# Fitting an antibody to an acidic site on a DUF2442 protein

How can an antibody grip a surface where carboxylates lie among small polar groups and exposed hydrophobic side chains? Covering a charge costs it water, so the binder must offer a suitable partner while also fitting the greasy patches nearby. That is the problem posed by this DUF2442 domain-containing protein from Clostridium perfringens.

Target sequence: MSHIFLGVAPLDGYLLKFYLNSGGFALLDMKPFLEQGDFIILKDLKLFKTVKLDELQGIEWDSVNLSLSRDTIIANMY

Starting antibody Fv: VH: QVQLQQSGAELMKPGASVKISCKSTGYTFTGYSMEWIKQRPGHGLEWIGEIYPGDGDTNYNEKFKGKATFTADTSSNTAYMQLSSLTFEDSAVYYCARGGRRYSDRPLLYWGQGTSVTVSS VL: DIVMTQSPSSLSASLGGRVTITCKASQDISEKVGWYQHRPGKGPRLLIHYASILAPGIPSRFSGGGSGRDYSFNISNLEPEDIATYYCLQWYSRRTFGGGTKLEIK

Computed backbone of the complex, before any changes:
């Protein structure tokens, strides 16, 4: 719970890179999420790449009304 | 800038119904849930439930089923809560608050200013 | 329902001082707890979320911590605008508020 996300960047292969206040980074593989429900639309790379941090330490794709909460990111990042 | 503007104070008789509005600006109304909270003097805060204006899905705290009904008008970016069969225990300040997106539970960051409902004989 | 037991119900403290408020959950809530400031005539203001993370624009004299069932909230360097009622809120399962703590500055 001590990680503070400073930014998020999309990488090839539907990976997300999170920049941490510690100076390092963490990765989230979005592929499992893209097989489920409303997240399928993020297979379109133009949409996937619009990801940004939200105000509550989660991420969002605002144009398509999708988000992941901080606790989901922490539980699945490596 | 996200803003939630609630309708004005209501003075009501027991047995009546009242409808409170919450108008949203500064964000995509259909992208988030709208949640409702009751503050009765001396009883703190209680969560009433939520509506997802994008598809109209609702979730009610069991204590308020049959008492509260949520609706939303996406053409005016306004959420509504109707309270039916009013009693003195319904006298409270009622808040709307912007919740999370679907399947993404969140704390409540943006709140309306509150609407006072007074039920008096 | 998850019960949030908040202590104390009221506090009195001096300007520039420090106060501590606690909430105990009836079960493990995995740090899904926030702290709110509520001034009369206004909507509640989120100060802390996920037990210890400052909300946007909140000064660092507000802080929080804890885990499992036991959570704490601190205000240091008390200022006159800190006169308010403070609530914890859990969102692990639906939403349940603590009973509140009324803070007065003497």
């Amino acid at each position: 719970m001590s990680h503070i996300f400073l930014g998020v960047a999309p990488l090839d292969g539907y990976l997300l890179k999170f920049y941490l206040n510690s100076g390092g980074f963490a990765l989230l593989d979005m592929k499992p999420f893209l097989e489920q429900g409303d997240f399928i639309i993020l297979k379109d790379l133009k949409l996937f790449k619009t990801v940004k941090l939200d105000e509550l330490q989660g991420i969002e794709w605002d144009s398509v009304n999708l988000s992941l909460s901080r606790d989901t990111i922490i539980a699945n990042m490596y | 800038q996200v803003q939630l503007q609630q309708s004005g104070a209501e003075l009501m008789k027991p047995g009546a119904s009242v409808k409170i509005s919450c108008k949203s600006t500064g964000y995509t109304f259909t992208g988030y849930s709208m949640e409702w909270i009751k503050q009765r003097p001396g009883h703190g805060l209680e969560w009433i439930g939520e509506i997802y204006p994008g598809d109209g899905d609702t979730n009610y705290n069991e204590k308020f089923k049959g008492k509260a009904t949520f609706t939303a008008d996406t053409s005016s970016n306004t959420a509504y809560m109707q309270l039916s069969s009013l009693t003195f225990e319904d006298s409270a300040v009622y808040y709307c608050a912007r919740g999370g997106r679907r399947y993404s539970d969140r704390p409540l960051l943006y709140w309306g200013q509150g609407t006072s409902v007074t039920v008096s004989s | 329902d998850i019960v949030m037991t908040q202590s104390p119900s009221s506090l009195s403290a001096s300007l520039g001082g420090r106060v501590t408020i606690t909430c105990k959950a009836s079960q493990d809530i995995s740090e899904k707890v926030g702290w709110y400031q509520h001034r009369p005539g206004k909507g509640p203001r989120l100060l802390i979320h996920y037990a210890s993370i400052l909300a946007p624009g909140i000064p660092s004299r507000f802080s929080g911590g804890g885990s499992g069932r036991d959570y704490s909230f601190n205000i240091s360097n008390l200022e006159p605008e800190d006169i308010a009622t403070y609530y914890c809120l859990q969102w692990y399962s639906r939403r349940t508020f603590g009973g509140g703590t009324k803070l007065e500055i003497k």

All structures and binding verdicts here come from computation, not experiment. H: and L: mark the antibody's heavy and light chains, numbered sequentially; unprefixed residues belong to the target. Each candidate is built from, and compared with, the best design so far.

## L:K32->R/L:S52->N

L:K32 in CDR-L1 forms a salt bridge with D71, while L:S52 in CDR-L2 has no steady contact. What do these conservative swaps do?

Prediction: The modelled interface deteriorates sharply, and no reliable pose emerges. Arginine keeps the positive charge, and the contacts do not explain the loss.

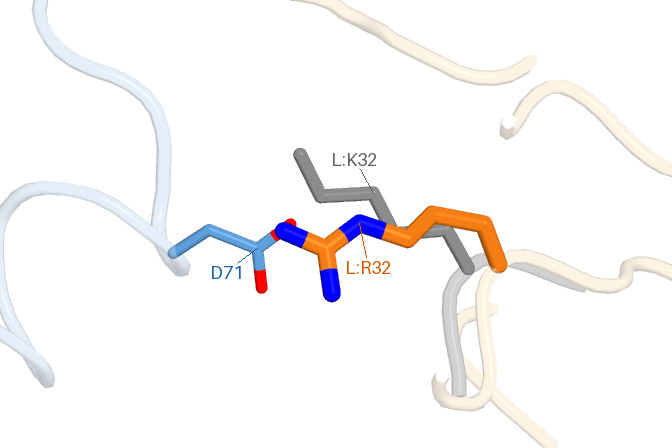
L:K32->R beside D71, with old side chains gray, new ones orange and target residues blue. Only one of the repeated predictions is pictured each time, with dashes for its possible hydrogen bonds; a bond that most other predictions lack is treated as absent in the text.

## H:D105->N/H:R106->S/L:K32->R

In CDR-H3, H:D105 grazes S69, while H:R106 pairs with D54, lies against L56 and hydrogen-bonds to S67 and the L68 backbone. With L:K32 also changing beside D71, how does this candidate fare?

Prediction: It scores far below the starting design. H:N105 still grazes S69 and L:R32 keeps the D71 bridge, but H:S106 merely brushes L56. Hydrogen bonds from H:Y32 and H:S104 also disappear. Losing arginine's reach and charge probably loosens the loop.

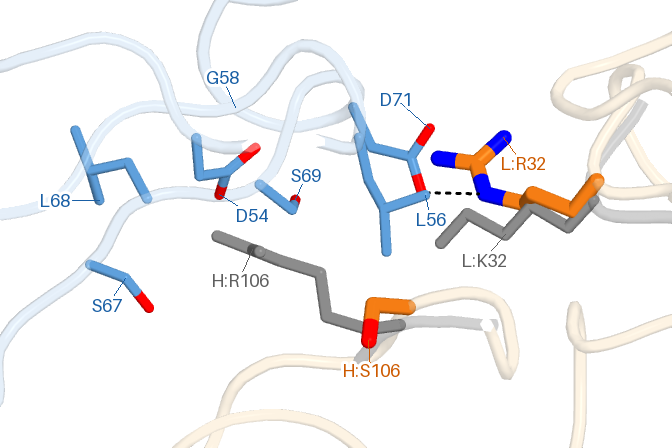
H:R106->S/L:K32->R with D54, L56, S67 and D71.

## H:R102->K/L:S52->N/L:L54->R

None of these CDR-H3 and CDR-L2 residues touches the target steadily. Does swapping them matter?

Prediction: The modelled interface improves, and all three swaps carry forward. L:N52 hydrogen-bonds to S2, while H:K102 and L:R54 make no steady contact and H:R106 lets go of the L68 backbone. The new bond may help, as may extra positive charge near an acidic target.

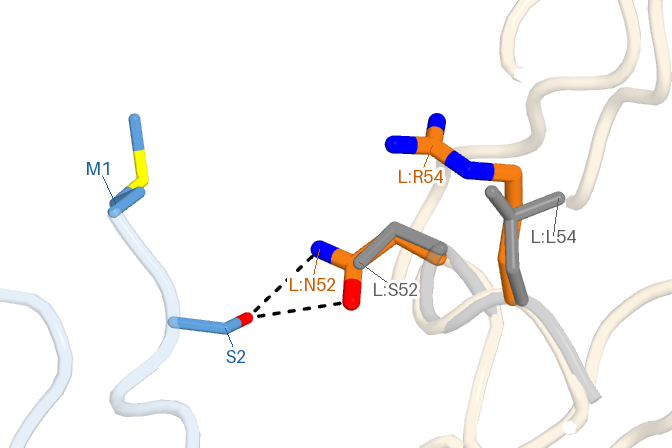
L:S52->N/L:L54->R near M1 and S2.

## H:R101->H/H:P107->A/L:A51->S

H:R101 in CDR-H3 bridges E60 and D62, hydrogen-bonds to N65 and lies along N65 to S67. H:P107 rests on L56, and L:A51 has no steady partner. What follows?

Prediction: A large predicted loss, with no dependable pose. Histidine, shorter and mostly neutral, probably cannot serve both carboxylates, though the other swaps may contribute.

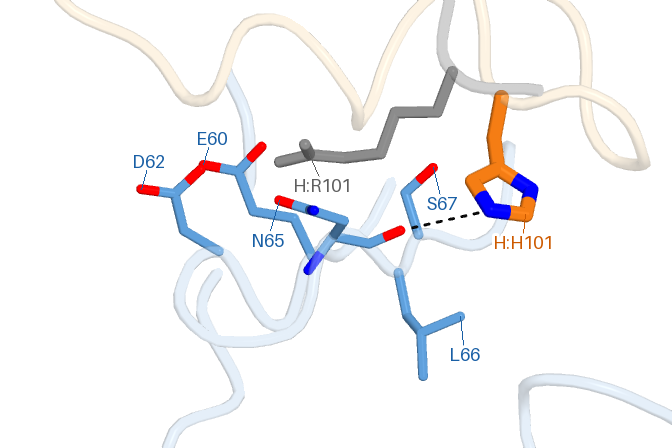
H:R101->H with E60, D62 and N65 to S67.

## H:R106->Y/H:L109->H/L:K32->R

H:R106 pairs with D54, H:L109 in CDR-H3 covers E55 and L56, and L:K32 binds D71. How are two rings and an arginine received?

Prediction: The candidate is far inferior by the score, and its placement is uncertain. Tyrosine offers D54 no countercharge, and histidine may suit L56 less well than leucine does.

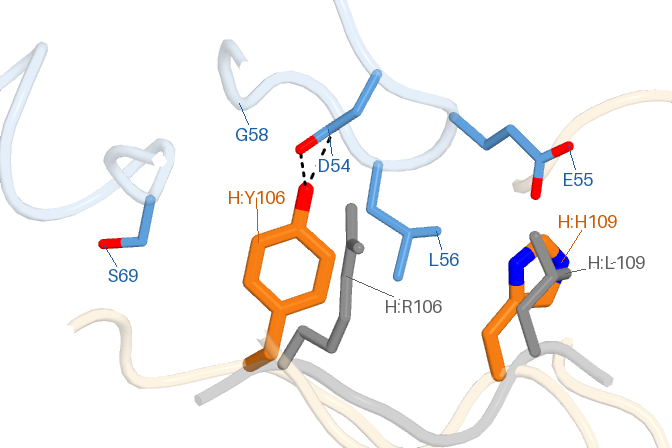
H:R106->Y/H:L109->H near D54, E55 and L56.

## H:D105->N/H:P107->A

H:D105 only skims S69, and H:P107 sits against L56. What happens when CDR-H3 gives up an acid and a proline?

Prediction: The pair is predicted to boost binding, and both swaps are kept. H:N105 still skims S69, and H:A107 only brushes L56, so contacts do not explain the gain. Less charge repulsion or a more adaptable backbone might.

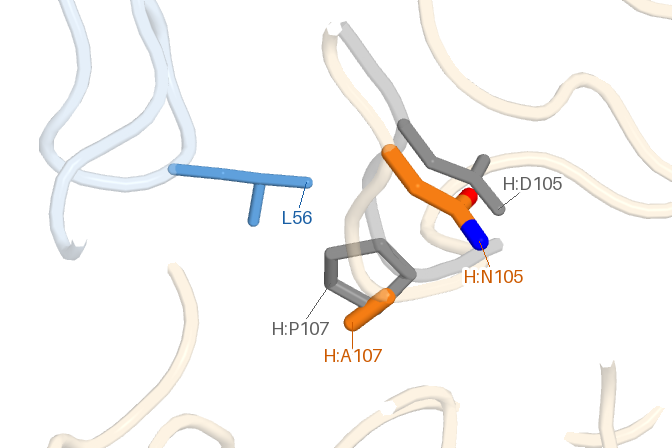
H:P107->A/H:D105->N beside L56.

## H:Y32->D/H:R101->K/H:Y110->F

H:Y32 in CDR-H1 hydrogen-bonds to E60, H:R101 bridges E60 and D62, and H:Y110 in CDR-H3 hydrogen-bonds to E55. How does the interface respond?

Prediction: It deteriorates greatly in the model, leaving no trustworthy pose. Each swap could contribute: aspartate may repel E60, lysine lacks arginine's broad hydrogen-bonding head, and phenylalanine has no hydroxyl for E55.

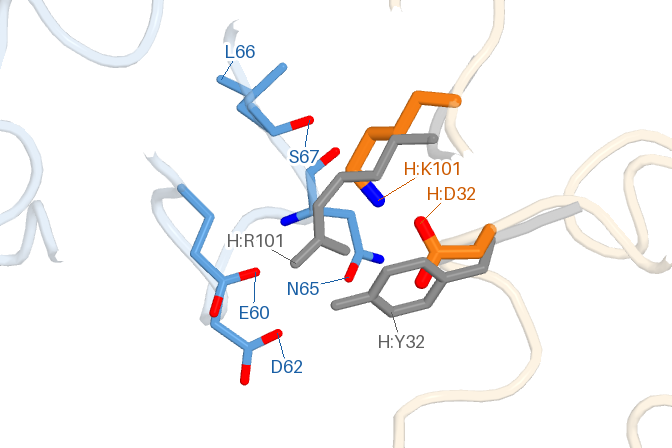
H:R101->K/H:Y32->D laid onto the earlier design's pose near E60, D62 and N65.

## H:R106->L/H:Y110->F/L:I53->V

H:R106 engages D54 and L56, H:Y110 bonds to E55, and L:I53 in CDR-L2 nestles against I4 and R70. What comes of using nonpolar replacements throughout?

Prediction: The candidate scores far below the best design so far and cannot be placed confidently. D54 and E55 are probably left without polar partners, and valine may fill less space beside I4.

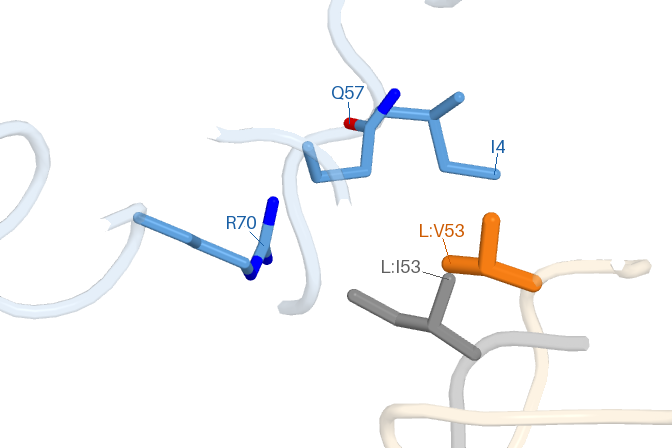
L:I53->V with I4, Q57 and R70.

## H:D55->S/L:K32->R

H:D55 in CDR-H2 has no steady contact, and L:K32 pairs with D71. Which way does this candidate go?

Prediction: It scores about level, and neither swap is kept. H:S55 finds no partner, while L:R32 preserves the salt bridge. D71 apparently accepts either cation, so this swap alone is unlikely to explain the earlier losses.

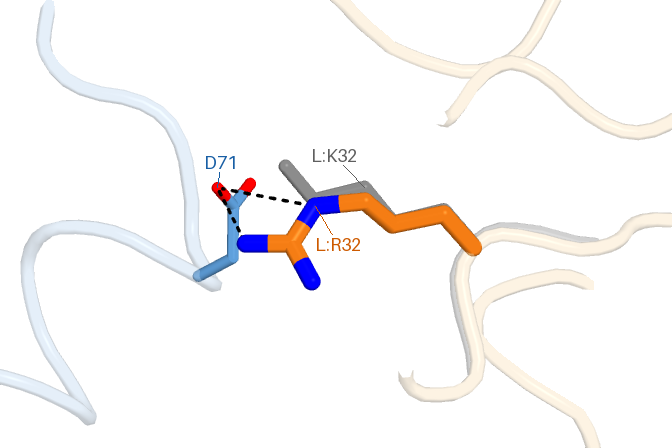
L:K32->R next to D71.

## H:R101->H/H:R106->S

These CDR-H3 arginines reach E60 and D62 on one side and D54 on the other. What is the effect of replacing both?

Prediction: The swaps are predicted to diminish binding severely, and no convincing pose is found. Shorter, largely uncharged side chains presumably cannot maintain those salt bridges.

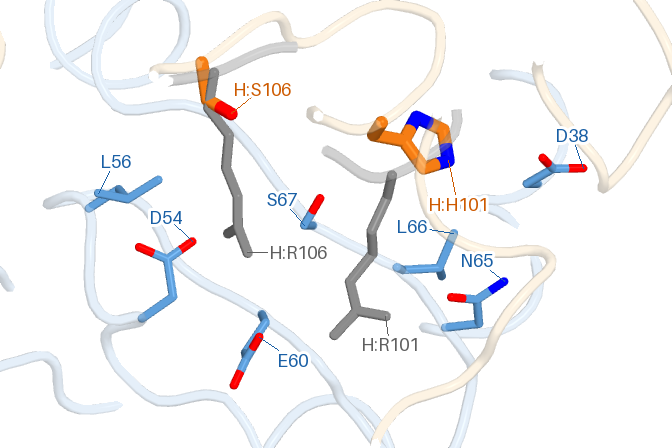
H:R101->H/H:R106->S with D54, L56, E60 and S67.

## H:Y32->F/L:N52->I/L:I53->R

H:Y32 hydrogen-bonds to E60 and L:N52 to S2, while L:I53 contacts I4 and R70. What does rearranging this polarity do?

Prediction: A steep predicted loss follows, without a reliable pose. Phenylalanine and isoleucine cannot make those side-chain hydrogen bonds, and the new arginine may be repelled by R70.

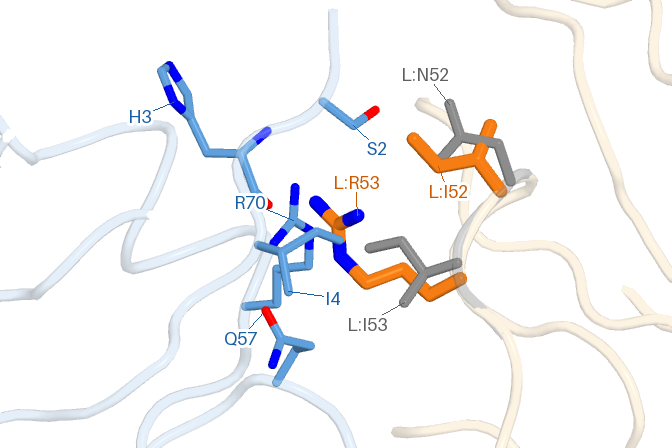
L:I53->R/L:N52->I laid onto the earlier design's pose near S2, I4 and R70.

## H:D55->S/L:Y92->K

Neither H:D55 nor L:Y92 in CDR-L3 has a steady target contact. Does removing an acid and adding a base register?

Prediction: The candidate is superior by the score, so both swaps stay. Neither new residue gains a steady contact, but H:K102 now forms a salt bridge with D38, and H:Y103 settles against D38 and F39. The effect seems indirect, perhaps through overall charge or the seating of CDR-H3.

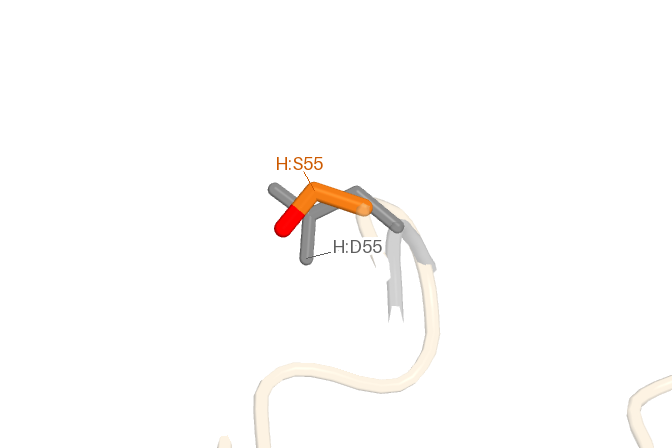
H:D55->S, with no target residue close enough to draw.

## H:G31->Q/H:S104->W

H:G31 in CDR-H1 grazes N65. H:S104 in CDR-H3 lies along S67 to S69 and hydrogen-bonds to the S69 backbone. What does added bulk bring?

Prediction: The modelled interface deteriorates. H:Q31 meets N65 and bonds to the D62 backbone, while H:W104 keeps the packing but loses the hydrogen bond. H:Y32 releases E60, and H:R101 stops packing against N65 and L66, suggesting that the larger residues displace their neighbors.

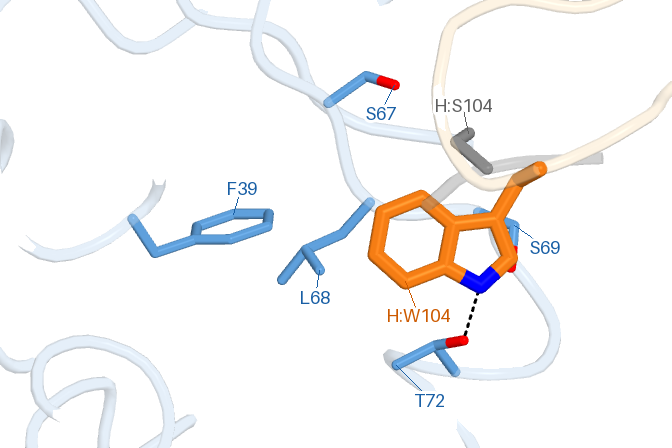
H:S104->W with F39 and S67 to S69.

## H:G31->P/H:L109->M/L:I53->T

H:G31 skims N65, H:L109 covers E55 and L56, and L:I53 contacts I4, Q57 and R70. How do these changes of shape fare?

Prediction: They score far below the best design so far. H:P31 meets N65 and H:Y103 gains a backbone bond to S69, but H:M109 retains only L56, L:T53 has no steady contact, and H:Y32 loses E60. Threonine is probably too small and polar to replace isoleucine's packing.

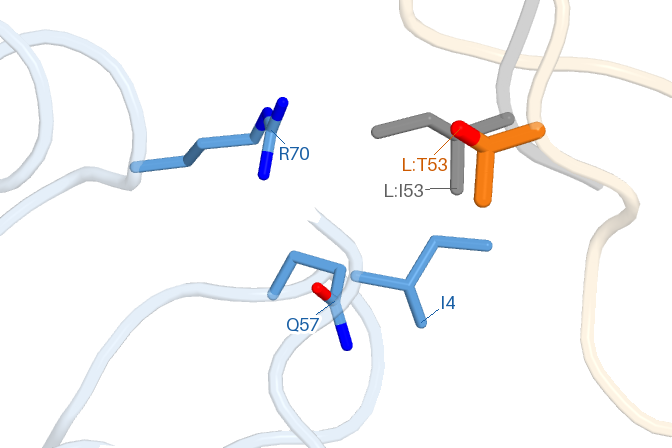
L:I53->T near I4, Q57 and R70.

## H:G31->S/H:Y103->R/L:K32->S

H:G31 brushes N65, H:Y103 rests on D38 and F39, and L:K32 pairs with D71. What happens when a positive charge moves between chains?

Prediction: A large predicted loss. H:S31 bonds to N65, and H:R103 touches F39 and makes a backbone bond to S69. However, L:S32 leaves D71 and H:K102 loses D38, and the new hydrogen bonds probably cannot repay those salt bridges.

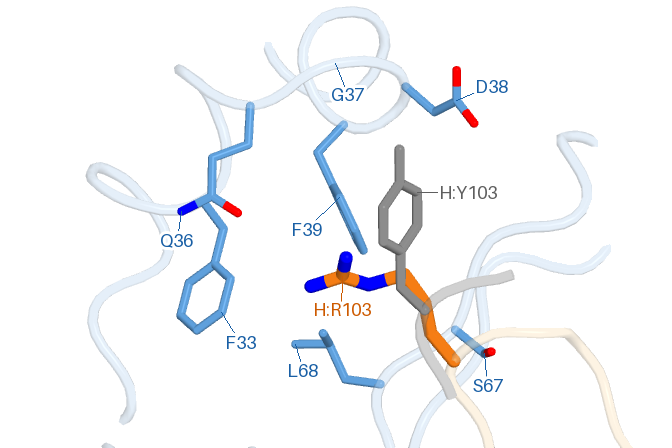
H:Y103->R with D38, F39 and S67.

## H:T28->F/L:H49->R

H:T28 in CDR-H1 lightly touches N65, and framework residue L:H49 lies against L56. How do larger side chains fit here?

Prediction: The candidate is greatly inferior by the score, with no dependable pose. Crowding or a charge beside hydrophobic L56 could be responsible, but no contacts are available to tell.

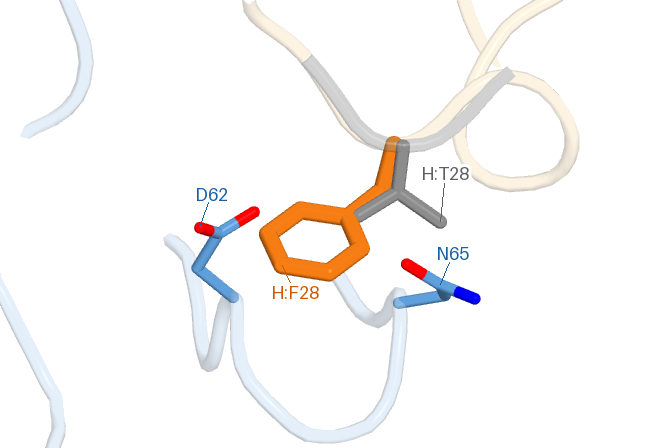
H:T28->F laid onto the earlier design's pose near D62 and N65.

## The final design and what the target favors

The best design overall combines H:D55->S/H:R102->K/H:D105->N/H:P107->A/L:S52->N/L:L54->R/L:Y92->K. It scores far above the start, with a confidently modelled interface.

Final Fv: VH: QVQLQQSGAELMKPGASVKISCKSTGYTFTGYSMEWIKQRPGHGLEWIGEIYPGSGDTNYNEKFKGKATFTADTSSNTAYMQLSSLTFEDSAVYYCARGGRKYSNRALLYWGQGTSVTVSS VL: DIVMTQSPSSLSASLGGRVTITCKASQDISEKVGWYQHRPGKGPRLLIHYANIRAPGIPSRFSGGGSGRDYSFNISNLEPEDIATYYCLQWKSRRTFGGGTKLEIK

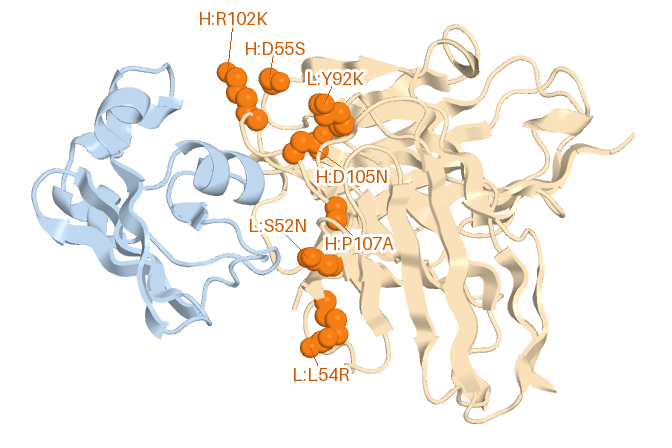
The final complex, with the target pale blue, the binder pale orange and side chains that differ from the start as orange spheres.

Because swaps always come in groups, individual preferences remain inferences. The predictions favor cations facing the target's acids: arginine at H:101 for E60 and D62, arginine at H:106 for D54, lysine at H:102 for D38, and lysine or arginine at L:32 for D71. They also favor hydrogen-bonding side chains, with H:Y32, H:Y110 and L:Y50 serving E60, E55 and D71, and L:N52 serving S2.

Packing comes from H:Y103 on F39, H:L109 and L:H49 on L56, and L:I53 beside I4 and R70. Glycine at H:31 and serine at H:104 appear to leave room for neighboring contacts.

The predicted gains all come from peripheral swaps that make the binder more positive while sparing its salt bridges. The predictions disfavor replacing H:R101 or H:R106, stripping the tyrosine hydroxyls, shrinking or charging L:I53, and crowding the strand from N65 to L68.